Mutating a nanobody against an Oceanotoga PadR family regulator

The nanobody covers a surface formed by one face of a helix, a pair of strands and the proline-rich loop between those strands. This patch belongs to the target, a DNA-binding PadR family transcriptional regulator from Oceanotoga.

Target sequence: MKRCNNVLKGKGWLMSAFLLLIIAEKPIHGYNIGKKLGEFGINLKGVSNKGRIYTFLSSYEEEGYIESNWDTQYSPPRKIYNITQKGLEYLNSIEEEIVIMKDYLDHFSDRLANIKNRQG

Starting nanobody: QVQLVESGGGLVQAGGSLRLSCAASGNIPKDYLIGWYRQTPGSQRELVATIAYKGGRYAGNTNYVDSVKGRFTISGDNAKNTVYLQMSSLKPEDTAVYYCNLVEEPSYDLGEKEYWGQGTQVTVSS

Structure prediction before any mutation:
Amino acid sequence: MKRCNNVLKGKGWLMSAFLLLIIAEKPIHGYNIGKKLGEFGINLKGVSNKGRIYTFLSSYEEEGYIESNWDTQYSPPRKIYNITQKGLEYLNSIEEEIVIMKDYLDHFSDRLANIKNRQG
Amino acid sequence: QVQLVESGGGLVQAGGSLRLSCAASGNIPKDYLIGWYRQTPGSQRELVATIAYKGGRYAGNTNYVDSVKGRFTISGDNAKNTVYLQMSSLKPEDTAVYYCNLVEEPSYDLGEKEYWGQGTQVTVSS
């Protein structure tokens, strides 16, 4: 199926990557993930961003990268998410994409520096 | 909307057994938790047992309050969208109105959704 906008997919990819990282650090309830994403500068303003988090959680669980259990210590009960071994392996593959992204950013910075140096 | 209908309550002597049923209907989500709660007059509802529905079936992830462990068993029938609470070795202190509850994960910007049945009376006499 053809995707219409790679820029939106790219932004969503970064959110999904940090979401998986957060779960890998320790088990967490879905409602707390938004707070933890803020630590990486990811702004979760608006109701639709909360929905995107749960869409990623559902997709990751379907793929077997995370699993969930109901935490009945809360009223009402809340889901808690854990990383799987398959999820950890996938997280390692995300590192390759992160390296590529860092290289692109370095290239941008070099070209901007060259522009600034032309004033001399 | 989800509708929950409890049945199977009644009067039973101490040491006896009952099976409660909770039939779910309407727009049933693909991933949810069913809970049985009980309440006596003047008290808050107490969680009794839970079972999760995931991957098209009622699967593991069962929990029980300590006072009913070994005596009550929660199970589900995938084909009927029905959850059962098999109660054995009943005691007078199990007397209560039993409620079925369904909780779904908030997967769309609408917050948590929680549904309750009308309740069924269980009375355990000595």

Every structure and every effect on binding described here is computed, not measured. Numbering is sequential along each chain and follows no antibody scheme. Target residues are labelled as such, and all others are the binder's.

At the start, Leu33 in CDR1 and Val103 in CDR3 rest on target Trp70 and the neighboring prolines, while framework Leu47 meets target Thr72. Lys54 in CDR2 forms a salt bridge with target Glu61, and Asp31 forms one with target Lys79. Each round mutates the parent sequence, meaning the best design so far.

Round 1. T50H+D109L is predicted to destabilize the complex. In the parent, Thr50 only grazes target Thr72, and Asp109 has no lasting partner. The variant cannot be placed reliably, so contacts do not explain the loss, and neither mutation is kept.

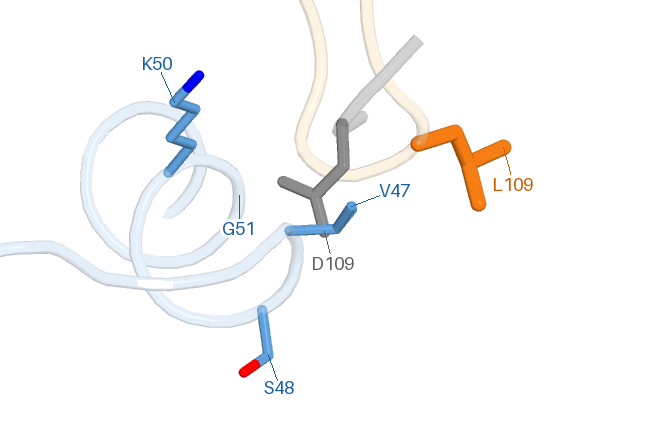
D109L near target Val47, Ser48, Lys50 and Gly51, with the old side chain in gray, the new one in orange and target residues in blue. Each close-up shows one of several predicted models, with close polar atoms joined by dashes; the text counts only contacts that most of the models share.

Round 2. L33F+S107A gives a far poorer predicted binder, with no dependable pose. Leu33 normally sits against target Trp70 and Pro77, whereas Ser107 just brushes target Gly51 and Tyr54. A phenyl ring may be too bulky for the leucine's space, though the two mutations are not separated. The parent stands.

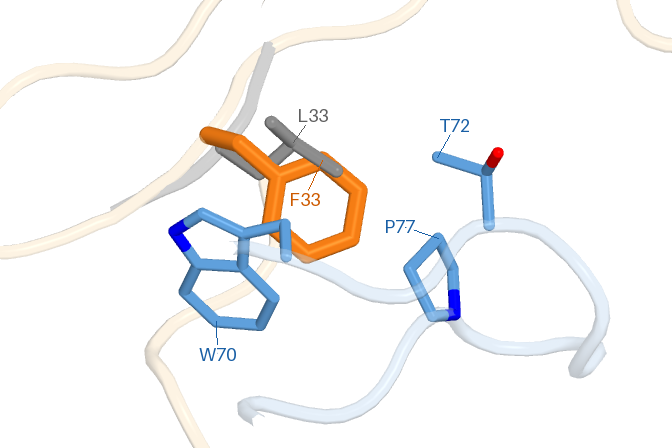
L33F beside target Trp70, Thr72 and Pro77, with the variant overlaid on the parent's pose.

Round 3. With Y108D+G111K, predicted affinity rises. Neither original residue holds the target steadily. Asp108 now lightly meets target Lys50 and Gly51, Lys111 stays free, and Leu110 begins to lean on target Lys50. An acid near that lysine may draw CDR3 inward, or replacing glycine may steady the loop. Both mutations enter the parent sequence.

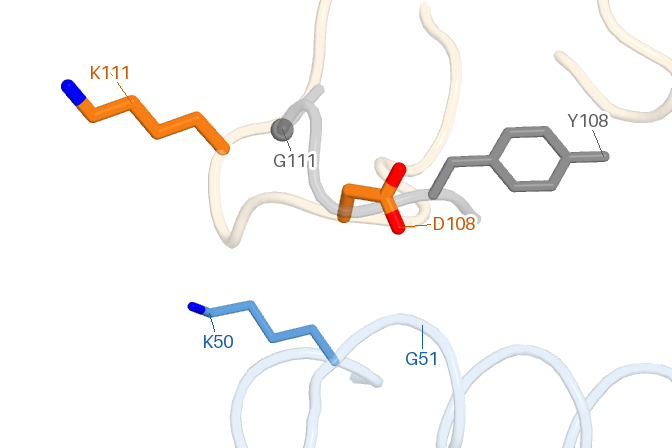
Y108D+G111K with target Lys50 and Gly51.

Round 4. L33G+E112Q is computed to be unfavorable. Glycine gives up most of the contact with target Trp70 and Pro77, and Gln112 lacks the glutamate's contact with target Arg78. Leu47 shifts from target Thr72 to target Ser75, and Tyr37 and Thr50 gain hydrogen bonds, apparently too little to compensate. The pair is dropped.

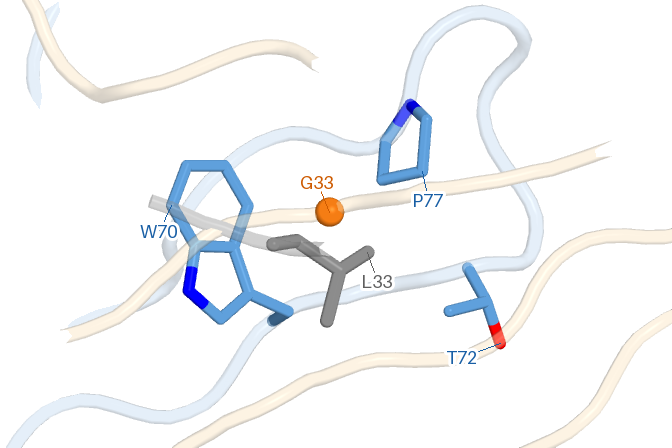
L33G facing target Trp70, Thr72 and Pro77.

Round 5. Predicted affinity falls with L33N+L110M. Asn33 still lies against target Trp70 and Pro77, and Met110 reaches target Tyr54 as well as Lys50. A polar amide probably suits those nonpolar rings less well than leucine, but the methionine may share the blame. Neither is retained.

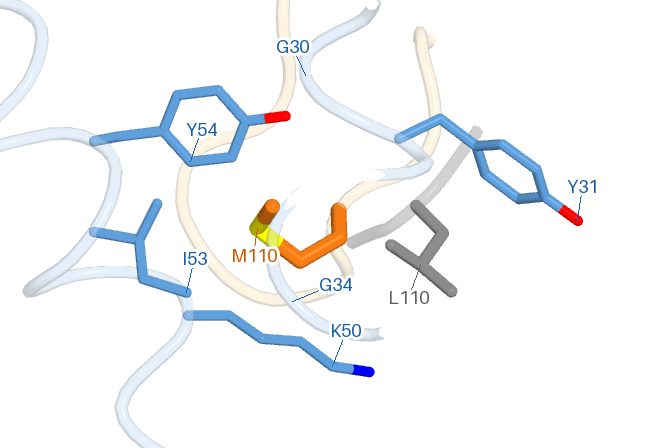
L110M among target Gly30, Tyr31, Gly34, Lys50, Ile53 and Tyr54.

Round 6. E112S is predicted to stabilize the complex. Where glutamate leans on target Arg78, serine fits against target Pro76 and hydrogen-bonds to the backbone of target Pro77. Leu110 gains target Gly30 and Lys111 gains target Tyr31, although Val103 leaves target Pro76. The short polar side chain seems to let CDR3 settle closer, and it joins the parent sequence.

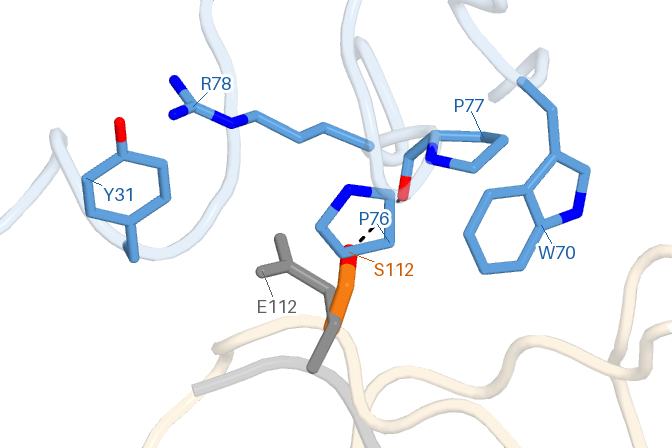
E112S with target Tyr31, Trp70, Pro76, Pro77 and Arg78.

Round 7. S107A+K111Y makes a poorer predicted binder and is set aside. Position 107 still touches target Tyr54, and position 111 still touches target Tyr31. The pair removes a small hydroxyl side chain and a positive charge, but the unchanged contacts do not show which matters.

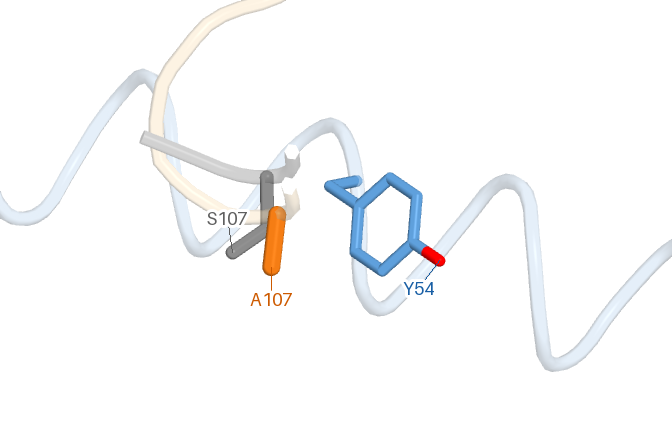
S107A next to target Tyr54.

Round 8. S107P leaves predicted affinity about level. Proline rests on target Tyr54 as serine does, suggesting that the hydroxyl is dispensable. Framework Asn61 trades its hydrogen bond with target Asn69 for packing and a backbone hydrogen bond at target Trp70. The parent keeps serine.

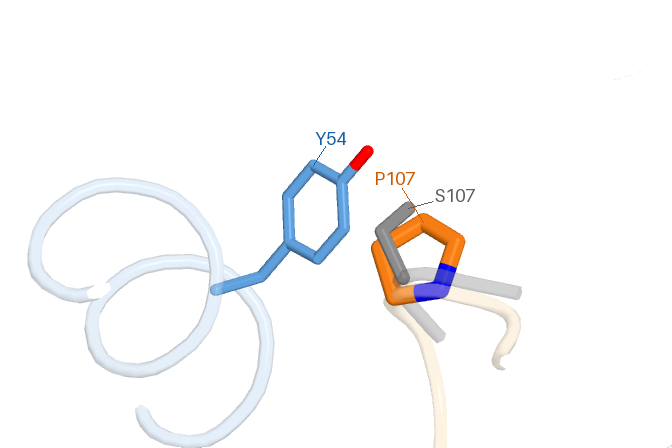
S107P next to target Tyr54.

Round 9. D109T is computed to be neutral and is not adopted. Either side chain only skims target Tyr31 and Lys50, so the charge here appears to contribute little. Glu105 exchanges a hydrogen bond to target Tyr81 for one to the backbone of target Lys79, and also meets target Trp70.

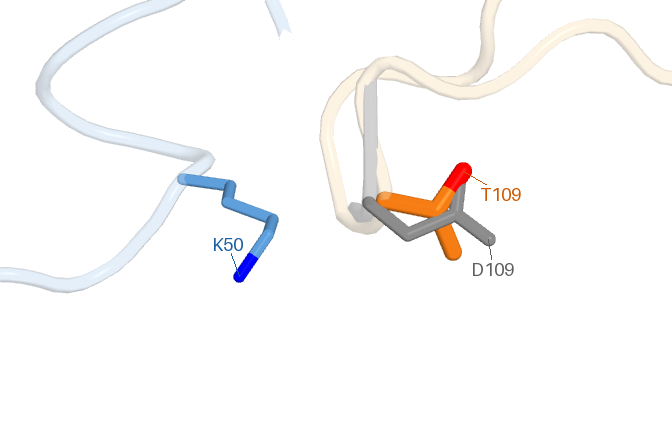
D109T near target Lys50.

Round 10. Y32S is predicted to destabilize the complex. Both residues make only marginal contact with target Trp70. Elsewhere, Asn61, Ser107 and Leu110 lose target Asn69, Tyr54 and Gly30 respectively, while Asn63 and Glu105 gain polar contacts. The aromatic ring may help by bracing the binder's own loops, and Tyr32 stays.

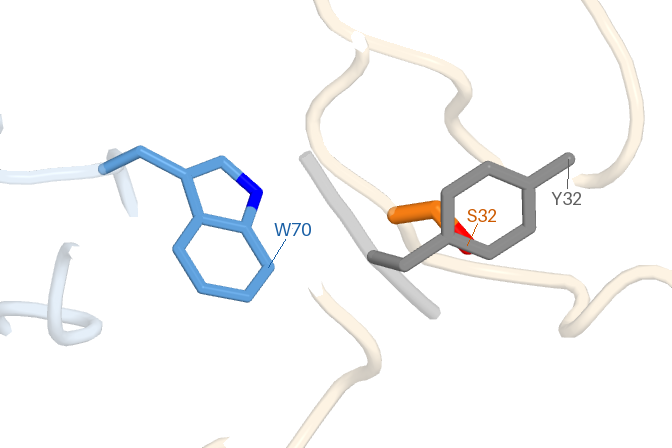
Y32S beside target Trp70.

Round 11. S112R makes no clear difference to predicted affinity. Arginine preserves the contact with target Pro76 and the hydrogen bond to the backbone of target Pro77. It also reaches target Arg78, where repulsion between like charges may cancel the extra packing. The parent is unchanged.

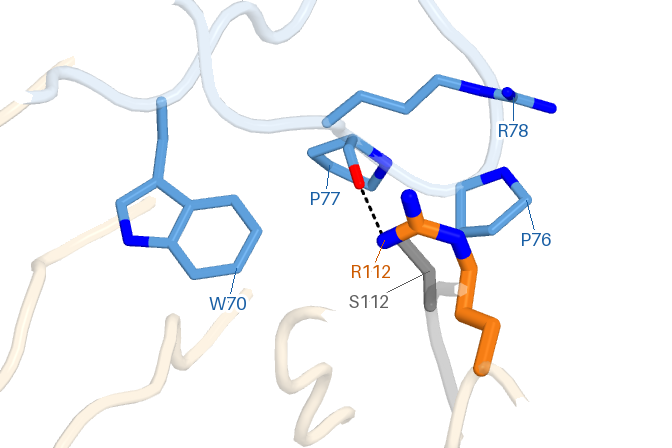
S112R with target Trp70, Pro76, Pro77 and Arg78, the old binder overlaid on the new pose.

Round 12. V103I is about as good a predicted binder as the parent. Isoleucine covers target Trp70 and Pro77 just as valine does, so there seems to be room for another carbon but no reward. Contact with target Tyr54 passes from Ser107 to Glu105 and Pro106. Val103 remains.

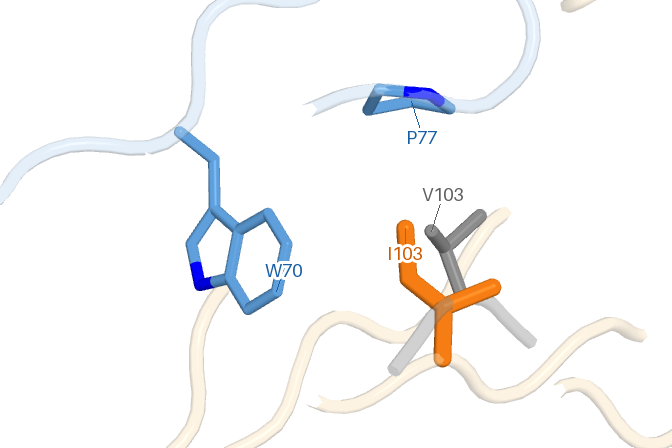
V103I against target Trp70 and Pro77.

Round 13. With Y32T+K54N, predicted affinity falls sharply. Lys54 pairs with target Glu61 and hydrogen-bonds to the side chain and backbone of target Ser68, and the shorter, neutral asparagine keeps none of this. Leu110 and Lys111 also lose target Gly30 and Tyr31 respectively. The missing lysine is a likely cause, but round 10 suggests that replacing Tyr32 has its own cost. Both mutations are discarded.

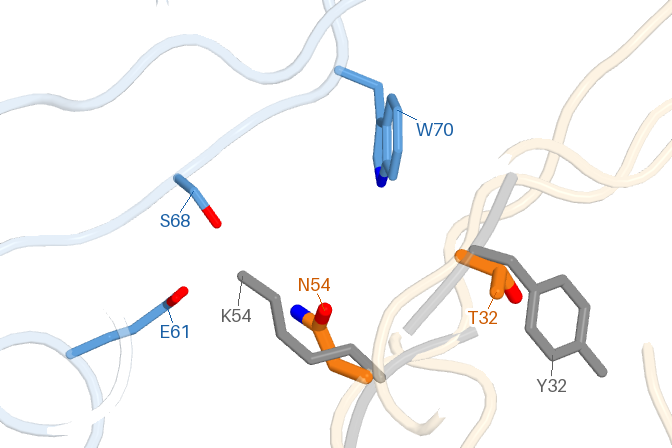
Y32T+K54N with target Glu61, Ser68 and Trp70.

Round 14. T50N+V103M is computed to be strongly unfavorable. Position 50 remains at the fringe of target Thr72. Met103 spreads from target Trp70 and Pro77 onto Pro76, while Ser112 loses its hold on both prolines. The longer methionine may crowd the serine out, although Asn50 cannot be cleared. The parent carries on.

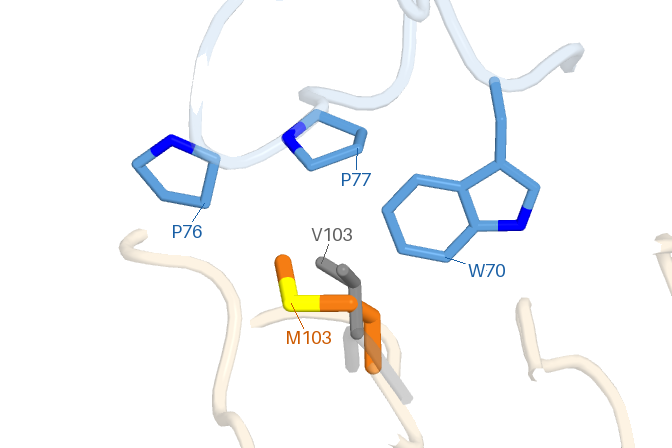
V103M against target Trp70, Pro76 and Pro77.

Round 15. D31W+T50I+S107N+L110K is a much poorer predicted binder and has no trustworthy pose. In the parent, Asp31 pairs with target Lys79, and Leu110 nestles among target Gly30, Tyr31, Ile53 and Tyr54. Putting a charge into that largely nonpolar pocket and removing the salt bridge could both hurt, but no mutation is isolated. None is kept.

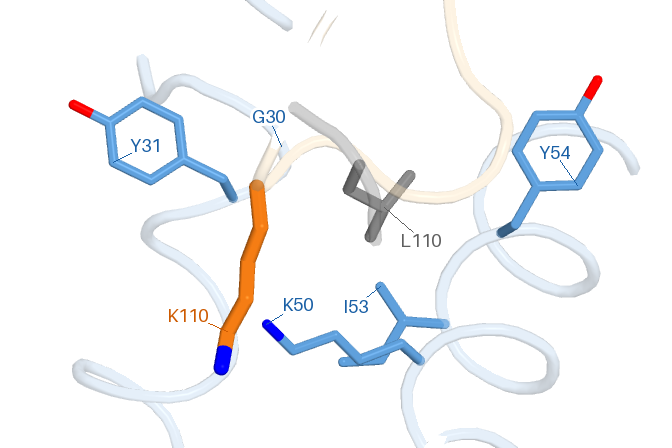
L110K among target Gly30, Tyr31, Lys50, Ile53 and Tyr54, with the variant overlaid on the parent's pose.

Round 16. Predicted affinity rises with P29L+S107P+D109T+K113I. Positions 107 and 109 keep their partners, and positions 29 and 113 have no persistent contact before or after. Asn63 gains a hydrogen bond to target Thr72, while Glu105 leaves target Tyr81 to bond with target His29 and touch target Trp70. Since S107P and D109T are each neutral alone, the gain may come from the other mutations or from the combination, perhaps through loop shape. All four pass into the parent sequence.

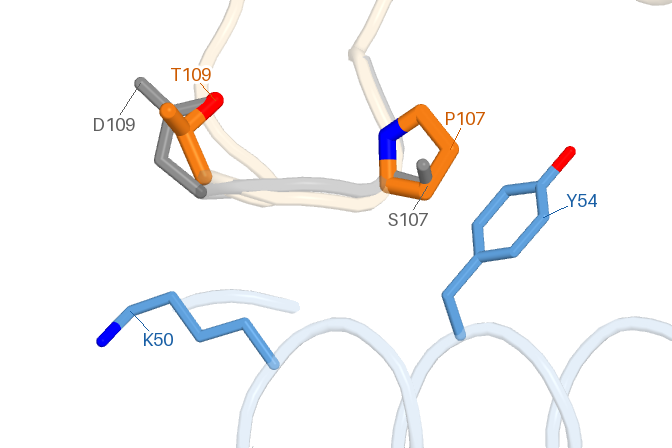
S107P+D109T with target Lys50 and Tyr54.

Round 17. L33T+L110V is predicted to destabilize the complex severely, leaving no reliable placement. In the parent, Leu33 covers target Trp70 and Pro77, and Leu110 fills the pocket between target Tyr31 and Tyr54. Shorter, beta-branched side chains probably fail to fill one or both sites. The leucines stay.

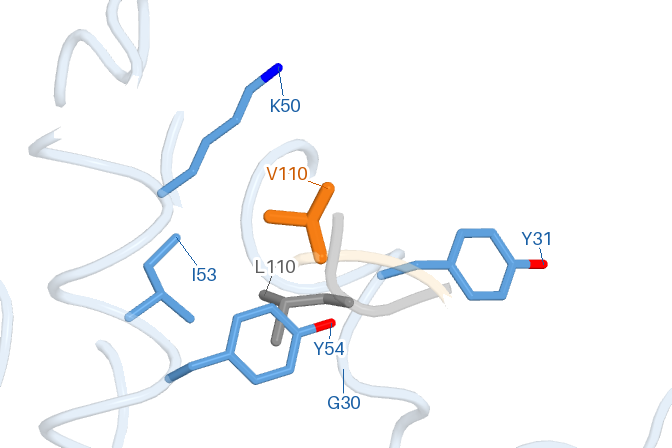
L110V among target Gly30, Tyr31, Lys50, Ile53 and Tyr54.

Round 18. D31N leaves predicted affinity essentially unchanged. Aspartate forms a salt bridge with target Lys79 but also sits near the negative target Glu61, whereas asparagine only brushes target Trp70 and Lys79. Losing an attraction and a repulsion together may balance out. Asp31 is retained.

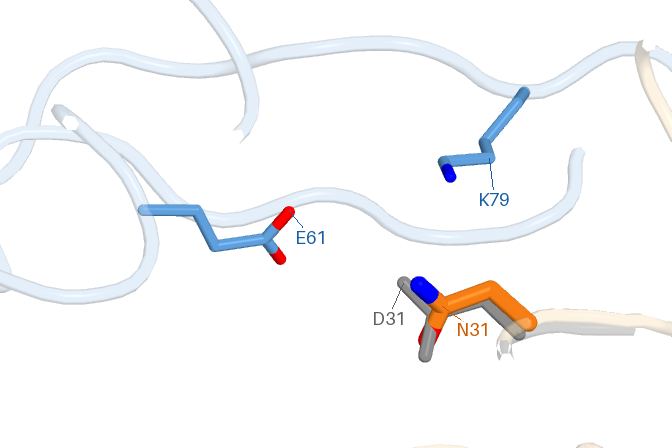
D31N near target Glu61 and Lys79.

The best design is the one from round 16, carrying P29L+S107P+Y108D+D109T+G111K+E112S+K113I. It is a far better predicted binder than the start, and its modelled interface is moderately confident.

Final nanobody: QVQLVESGGGLVQAGGSLRLSCAASGNILKDYLIGWYRQTPGSQRELVATIAYKGGRYAGNTNYVDSVKGRFTISGDNAKNTVYLQMSSLKPEDTAVYYCNLVEEPPDTLKSIEYWGQGTQVTVSS

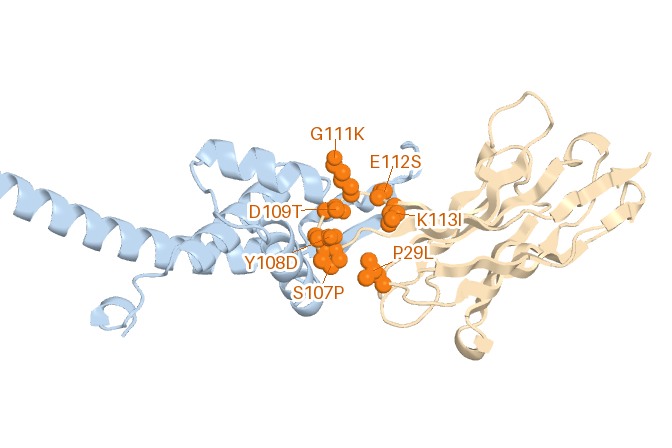
The final complex, with the target in pale blue, the binder in pale orange and side chains that differ from the start as orange spheres.

Against this target, the predictions favor aliphatic side chains of the right size at two patches. Leu33 and a valine or isoleucine at 103 cover target Trp70 and Pro77, while Leu110 fills the pocket lined by target Gly30, Tyr31, Lys50, Ile53 and Tyr54. Around these, they favor Lys54 reaching target Glu61 and Ser68, and a hydrogen-bond donor at 112, serine or arginine, for the backbone of target Pro77. Tyr32 is worth keeping despite its slight contact, as are the Asp108 and Lys111 pair and the round 16 set. Positions 31, 107 and 109 each tolerate at least one alternative.

The predictions disfavor serine at 32 and glutamate at 112. They also argue against enlarging, shrinking or adding polarity at Leu33, shortening or charging Leu110, methionine at 103, and replacing Thr50 or Lys54, although each of these warnings rests on mutations made in combination.